# Mutating a nanobody against RNA polymerase II-associated protein 3

The target is RNA polymerase II-associated protein 3: GPHMAQFATTVLPPIPANSFQLESDFRQLKSSPDMLYQYLKQIEPSLYPKLFQKNLDPDVFNQIVKILHDFYIEKEKPLLIFEILQRLSELKRFDMAVMFMSETEKKIARALFNHIDKSGLKDSSVEELKKRYGG

The starting nanobody, numbered sequentially along its chain: QVQLVESGGGLVQAGGSLRLSCAASGFTLSTAPAAWYRQAPGKEREWVAAISSNGRRIKYADSVKGRFTISRDNAKNTVYLQMNSLKPEDTAVYYCYVFLGDDYWGQGTQVTVSA

Computed backbone of the complex, before any changes:
């Protein structure tokens, strides 16, 4: 007979305590982008420095950028997107993560910055951050 | 103490191949991205190739793409650079680099490609 577990409902993992748990959760949710968006939304941008203090997997980095593009553009304020991109750029291994970006992944990042520009959020900090992502 | 020791350099004719090795000690290589750089006489050190800590991401400088292959064997704590179709302009001292919060460099290994 059926289990008492909820059918057709994937349980959203709790906020990760560290990057190790986050990487595991990302692998688990890889085929469910909507769930990945809901999972990522649980994490306040101010927690990113502590969460990624020791490591930033380039695959995780680019999955975050893709979720920002695919979901946050439509559903969240541009200022939140900018804050997340800024917090990522402050991480110790950010420059290495950008080094490993493909051309397609760089195009996604450029689309995010175009979205921020279109929203009227224009100042030198946005332009400086865009350059950090490969321009 | 962190140490990086390169080996495998030498003299080779144009069109030939060499395989460079970078043996790491004093830390677990699987925790860090690694790269190869090179420096020709009178020139600045330039990046050649990079590989992520788990090996899933790899990047090459345009000048070596298609000819060089970076790889890692985390069980042996070693990074490799397979260099094929070598050209005289590949002549340089090749340096292993690892990012562990600080920059760690090996002492380098000479590669000389004769016409």
């Amino acid at each position: 007979g059926p289990h008492m577990a909820q059918f057709a409902t994937t349980v959203l993992p709790p906020i990760p305590a560290n990057s190790f748990q986050l990487e595991s959760d990302f692998r688990q949710l890889k085929s469910s982008p909507d769930m990945l968006y809901q999972y990522l939304k649980q994490i306040e941008p101010s927690l990113y420095p502590k969460l990624f203090q020791k490591n930033l997997d380039p695959d995780v980095f680019n999955q975050i950028v893709k979720i920002l593009h695919d979901f946050y553009i439509e559903k969240e304020k541009p200022l939140l997107i900018f804050e997340i991109l800024q917090r990522l750029s402050e991480l110790k291994r950010f420059d290495m993560a950008v080094m490993f970006m493909s051309e397609t992944e760089k195009k996604i990042a450029r689309a995010l910055f175009n979205h921020i520009d279109k929203s009227g959020l224009k100042d030198s900090s946005v332009e400086e951050l865009k350059k950090r992502y490969g321009g | 103490q962190v140490q990086l020791v390169e080996s495998g350099g030498g003299l080779v004719q144009a069109g030939g191949s060499l395989r460079l090795s970078c043996a790491a000690s004093g830390f677990t290589l699987s925790t860090a991205p690694a790269a190869w750089y090179r420096q020709a006489p009178g020139k600045e050190r330039e990046w050649v190739a990079a590989i992520s800590s788990n090996g899933r991401r790899i990047k090459y400088a345009d000048s070596v793409k298609g000819r060089f292959t970076i790889s890692r064997d985390n069980a042996k704590n070693t990074v490799y650079l397979q260099m094929n179709s070598l050209k005289p302009e590949d002549t340089a001292v090749y340096y292993c680099y690892v990012f562990l919060g600080d920059d760690y460099w090996g002492q380098g290994t000479q590669v000389t490609v004769s016409a």

All the structures and effects described here are computed predictions of the interface, not measurements.

1. Changing the binder's S to P at position 52, L to K at 100 and G to L at 101 is predicted to be highly unfavorable for binding. In CDR2, S52 lies against target F100, while in CDR3, L100 has no lasting contact and G101 only grazes target K92. The mutant cannot be placed reliably on the target. Adding proline and removing glycine both restrict the backbone, which may disturb these loops, but we cannot single out a cause. The starting sequence remains our working design.

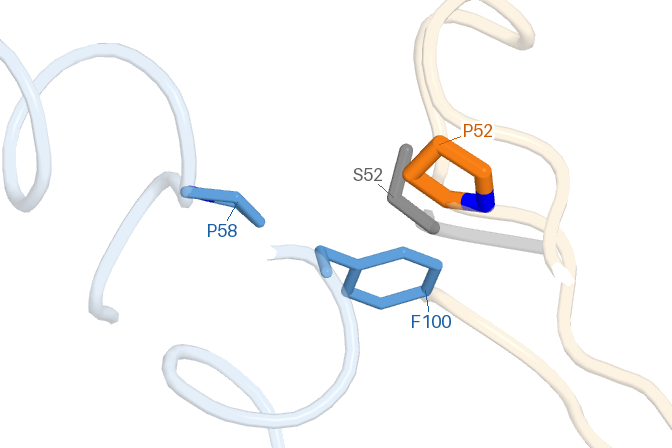
S to P at binder position 52 with target P58 and F100, showing the old side chain in gray, the new one in orange and target residues in blue. Throughout, dashed lines are the polar contacts of just the one model drawn; the description keeps to bonds found in a majority of the models.

2. We build a mutant from the working design with I to V at position 51 and I to F at 58, and it is predicted to bind about as strongly. Both CDR2 positions only brush target F100, before and after, which may be why a change of size matters little. Elsewhere, binder N54 gains a hydrogen bond to target D59 and binder F99 meets target M96, without a clear benefit. We keep neither mutation.

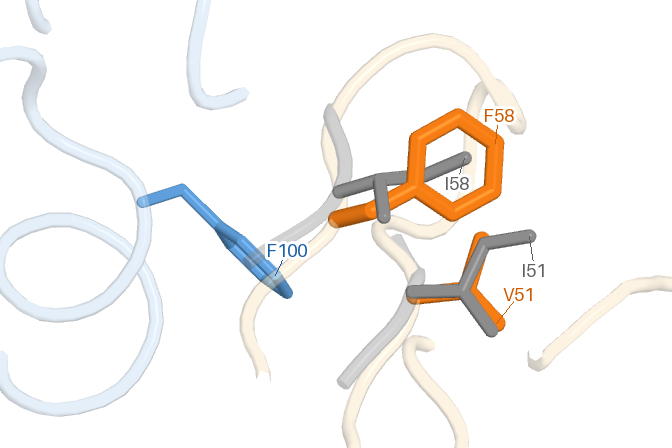
I to V at binder position 51 and I to F at 58, with target F100.

3. With L to D at position 29 and S to G at 30, the predicted affinity improves. Neither CDR1 position holds a steady contact with the target in either design, so the contacts do not explain the gain. Perhaps the loop prefers a polar side chain and a more flexible backbone here. Both mutations enter the working design.

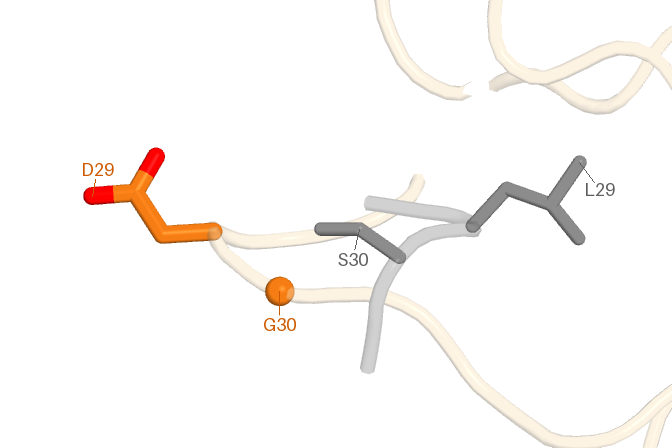
L to D at binder position 29 and S to G at 30, with the old binder laid onto the new pose and no target residue near enough to draw.

4. The mutant with I to L at position 51 and K to R at 59 probably binds less strongly, according to the prediction. Position 51 still just skims target F100. Binder R59 leans on that residue as K59 does, and adds a hydrogen bond to its backbone. Nothing in these contacts accounts for the decline, and we see that an extra hydrogen bond need not mean a better design. We drop both changes.

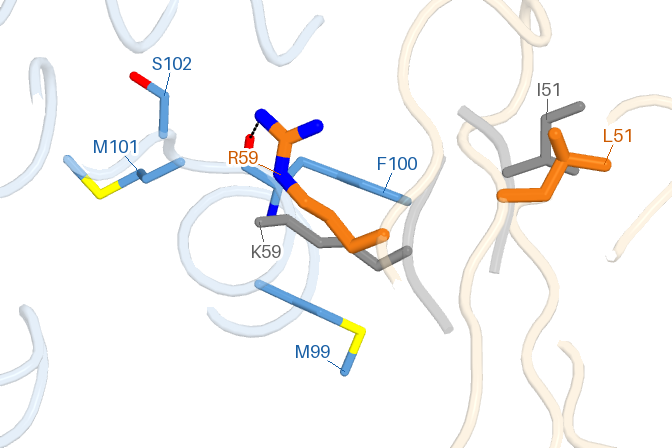
K to R at binder position 59 and I to L at 51, with target M99, F100, M101 and S102.

5. Given A to W at position 50 and G to D at 101, we expect that the nanobody will lose much of its affinity. Binder A50 sits against target F100, and G101 is at the fringe of target K92, but the mutant has no dependable placement at all. Tryptophan may be too large for a space that alanine fills, or CDR3 may need its glycine. The working design is unchanged.

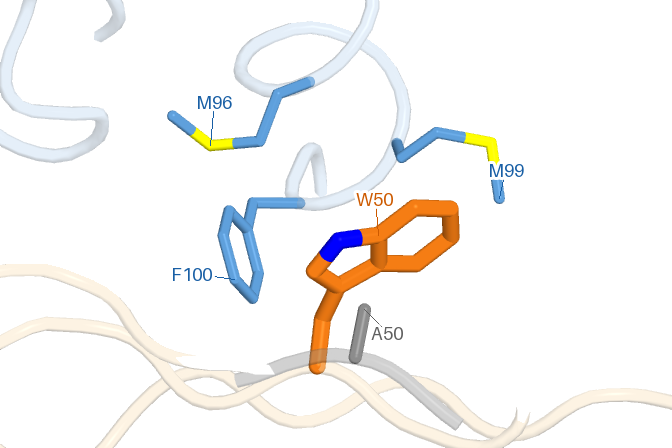
A to W at binder position 50, with target M96, M99 and F100.

6. The model suggests that S to D at position 52, with R to H at 57, leaves affinity far lower than before. Both original residues rest against target P58 and F100. Binder R57 also forms salt bridges with target D59 and E105 and a hydrogen bond to the F100 backbone. The mutant yields no trustworthy complex. Histidine is shorter and mostly uncharged, and aspartate brings negative charge to a nonpolar patch bordered by acids, so either could be responsible. We keep neither.

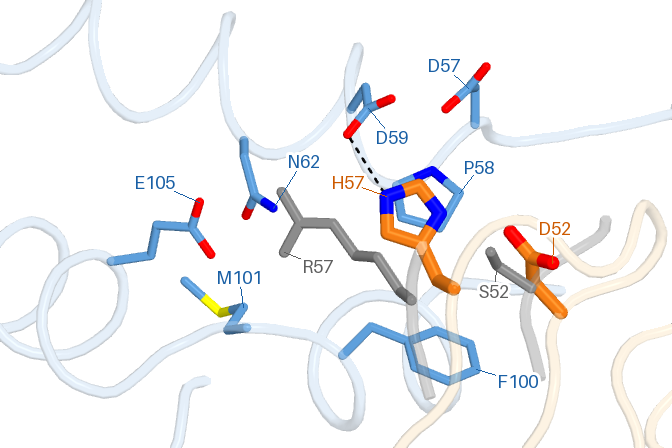
R to H at binder position 57 and S to D at 52, with target D57, P58, D59, N62, F100, M101 and E105.

7. F to Y at position 99 is predicted to be roughly neutral for binding. This CDR3 ring lies along target K92 and R93 in both designs. Tyrosine adds a hydrogen bond to the K92 backbone, and its own backbone bonds to R93. Such bonds may only repay the cost of displacing water. The working design retains F99.

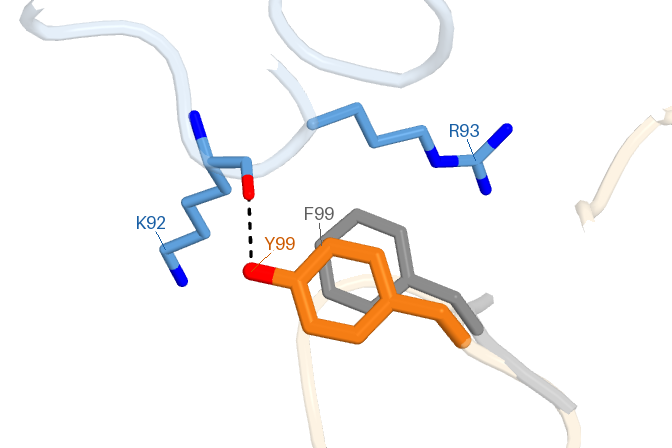
F to Y at binder position 99, with target K92 and R93.

8. Into the working design we put A to S at position 32, P to V at 33 and S to T at 52, and this mutant is predicted to be much the stronger binder. The nanobody shifts on the target. Where P33 meets target R93 and M96, V33 nestles among target P58, M96 and F100, a nonpolar group well suited to valine. T52 keeps serine's contacts with P58 and F100, and position 32 trades a faint touch of target R93 for one of N55.

Binder D29 now reaches target F20, while binder S53 and N54 gain hydrogen bonds to target D57 and D59, respectively. The benefit plausibly comes from this reseating as a whole, and we carry all three mutations forward.

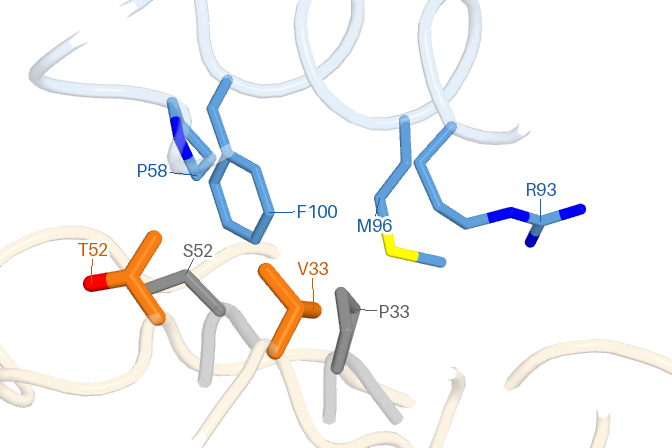
P to V at binder position 33 and S to T at 52, with target P58, R93, M96 and F100.

9. For L to G at position 100 with D to E at 103, the computed affinity declines sharply. In the working design, binder L100 now covers target F20 and N55, and glycine gives that up. The longer E103 reaches target K92 and makes a salt bridge with R93, which D103 only grazes. Binder S32 also gains a hydrogen bond to target N55.

However, binder D29 loses a salt bridge with target K54, S53 its bond to target D57, and F99 its contact with target K92. The new polar contacts apparently cannot offset these losses, and we discard the mutant.

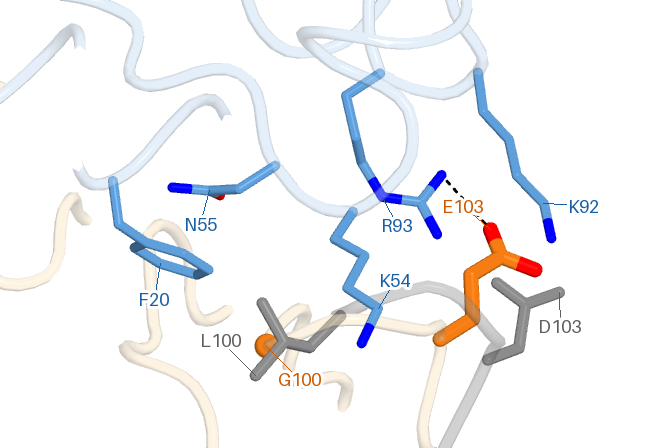
L to G at binder position 100 and D to E at 103, with target F20, K54, N55, K92 and R93.

10. With S to R at position 32 and T to N at 52, the modelled nanobody probably binds less strongly. Serine scarcely reaches target N55, whereas arginine lies against N55 and F20 and forms a salt bridge with target E23. But binder L100 loses N55, and N52 keeps target P58 while letting go of F100. Arginine may crowd its neighbor, and asparagine may be too polar for this patch. Neither is kept.

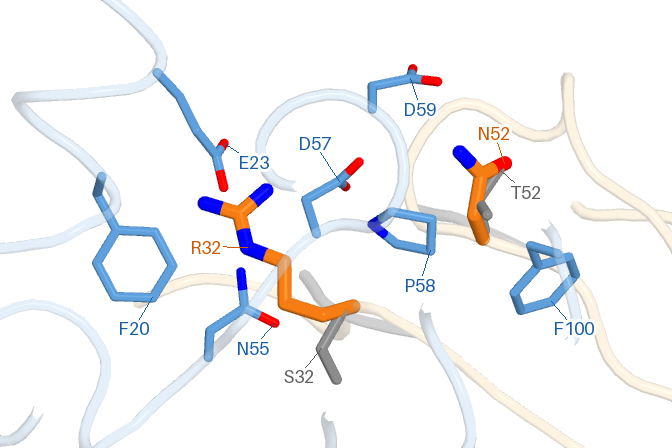
T to N at binder position 52 and S to R at 32, with target F20, E23, N55, D57, P58, D59 and F100.

11. The prediction is that T to V at position 31, with S to M at 32, will cost a great deal of affinity. Valine loses threonine's light touch on target F20 and N55. Methionine presses against N55, but binder L100 again loses that residue, and binder S53 loses its bond to target D57. Both long side chains tried at 32 thus seem to compete with L100, though neither is tested alone. We set the mutant aside.

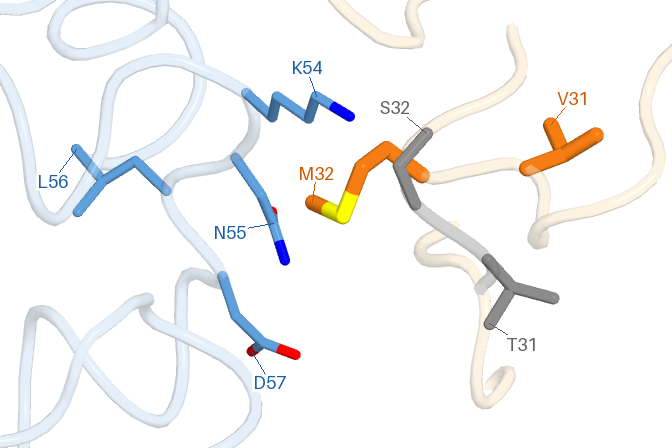
S to M at binder position 32 and T to V at 31, with target K54, N55, L56 and D57.

12. The model suggests that F to Y at position 99, made in the present working design, leaves affinity higher than before. The ring still lies along target K92 and R93, but tyrosine now hydrogen bonds to the backbone of target Q53. The same mutation is neutral in mutant 7, so the shifted pose presumably offers its hydroxyl a better partner. Y99 joins the working design.

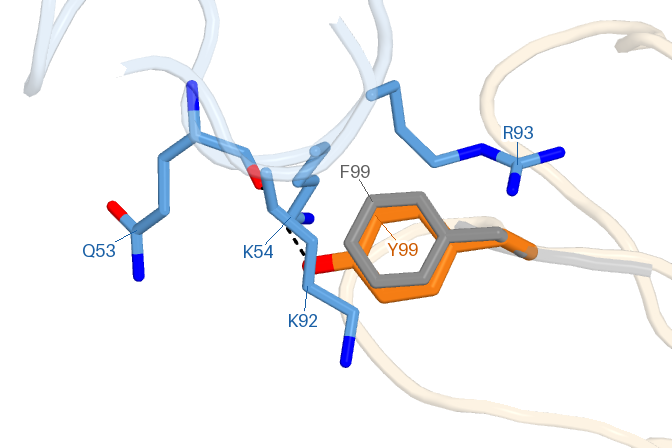
F to Y at binder position 99, with target Q53, K54, K92 and R93.

13. G to D at position 30, together with S to D at 53, is computed to be very unfavorable for binding. Position 30 loses its slight contact with target F20, and position 53 its hydrogen bond to target D57, which probably repels the new aspartate. The nanobody moves, so that binder D29 leaves target F20, V33 leaves P58, and N54 no longer bonds to D59. Binder R57 picks up target P58 and binder K59 bonds to the backbone of target M101, but we drop both mutations.

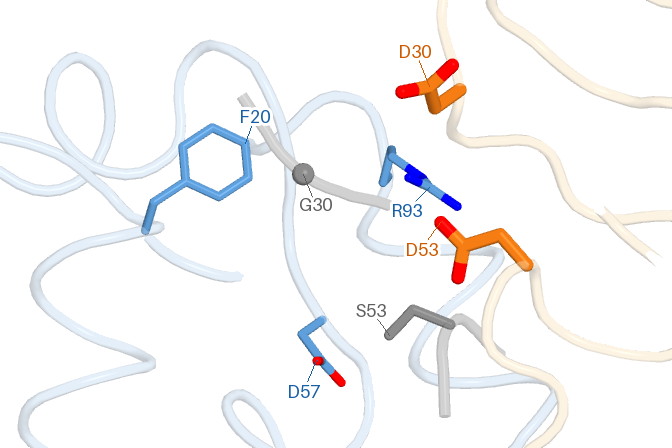
S to D at binder position 53 and G to D at 30, with target F20, D57 and R93.

14. We build D to Y at position 29 and V to F at 33 into the working design, and obtain what is predicted to be a far weaker binder. Tyrosine gives up aspartate's contact with target F20 and its salt bridge with K54. F33 keeps target P58, M96 and F100 and also reaches R93. The binder's S32 backbone gains a bond to target N55, but S53 parts from target D57. The lost charge could be to blame, or the larger ring could wedge the surfaces apart. Neither change stays.

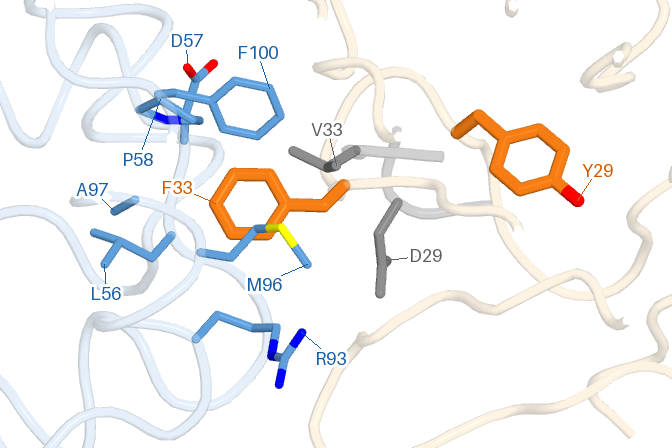
V to F at binder position 33 and D to Y at 29, with target L56, D57, P58, R93, M96, A97 and F100.

15. With D to I at position 29, G to V at 30 and S to Y at 53, the predicted affinity falls steeply. Y53 preserves the hydrogen bond to target D57. However, I29 loses target F20 and K54, and V30 no longer brushes F20. Binder V33 also slips off target P58, and binder L100 off F20. These bulkier, less polar residues may unseat CDR1, and we leave the working design as it is.

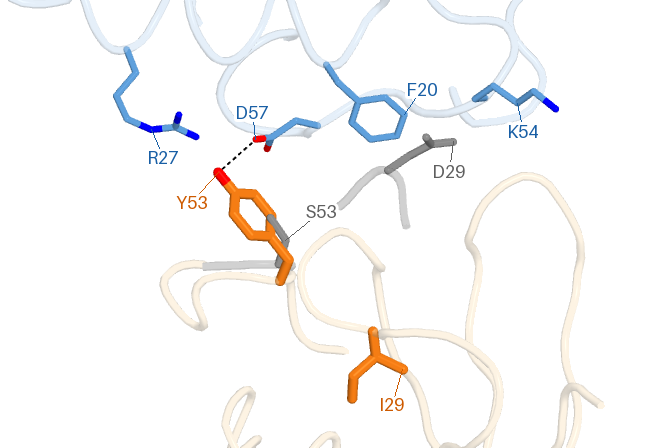
S to Y at binder position 53 and D to I at 29, with target F20, R27, K54 and D57.

The best design overall is mutant 12, which differs from the start by D29, G30, S32, V33, T52 and Y99. Its interface is modelled with confidence, and it is predicted to bind far more strongly than the starting nanobody.

Its sequence is: QVQLVESGGGLVQAGGSLRLSCAASGFTDGTSVAAWYRQAPGKEREWVAAITSNGRRIKYADSVKGRFTISRDNAKNTVYLQMNSLKPEDTAVYYCYVYLGDDYWGQGTQVTVSA

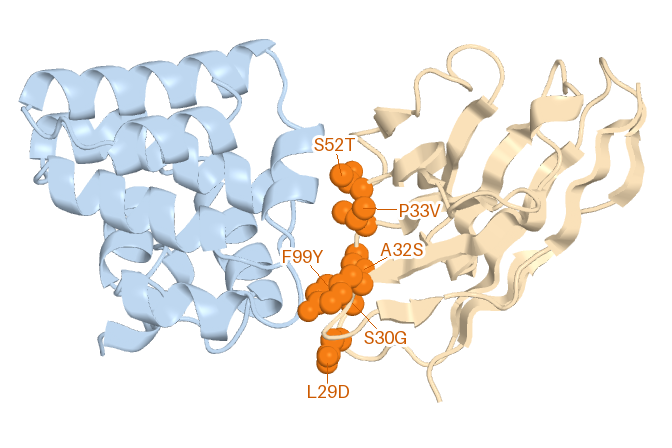
The whole final complex, with the target in pale blue, the binder in pale orange and the side chains that differ from the start as orange spheres.

So what does this target want? The predictions favor compact side chains on its nonpolar helical patch of P58, M96 and F100, supplied by binder V33, A50 and T52, with binder W47 and K59 covering target M99. Around that patch they favor complementary polar groups. Binder S53 bonds to target D57, binder N54 and R56 engage target D59, and binder R57 bridges target D59 and E105.

On the target's loops, they favor acids facing lysines, with binder D29 at target K54 and binder D103 at target K92. Binder position 99 suits a tyrosine that lies along target K92 and R93 and reaches the Q53 backbone. Position 100 suits a leucine across target F20, K54 and N55, followed by G101, whose backbone bonds to that of K54.

The predictions disfavor mutants with bulk at binder positions 32, 33 or 50, acids at 52 or 53, or the loss of D29, G30, R57, L100 or G101. Those warnings come from combined mutations, so each is an inference. Throughout, a new contact seems to help only when the existing ones survive.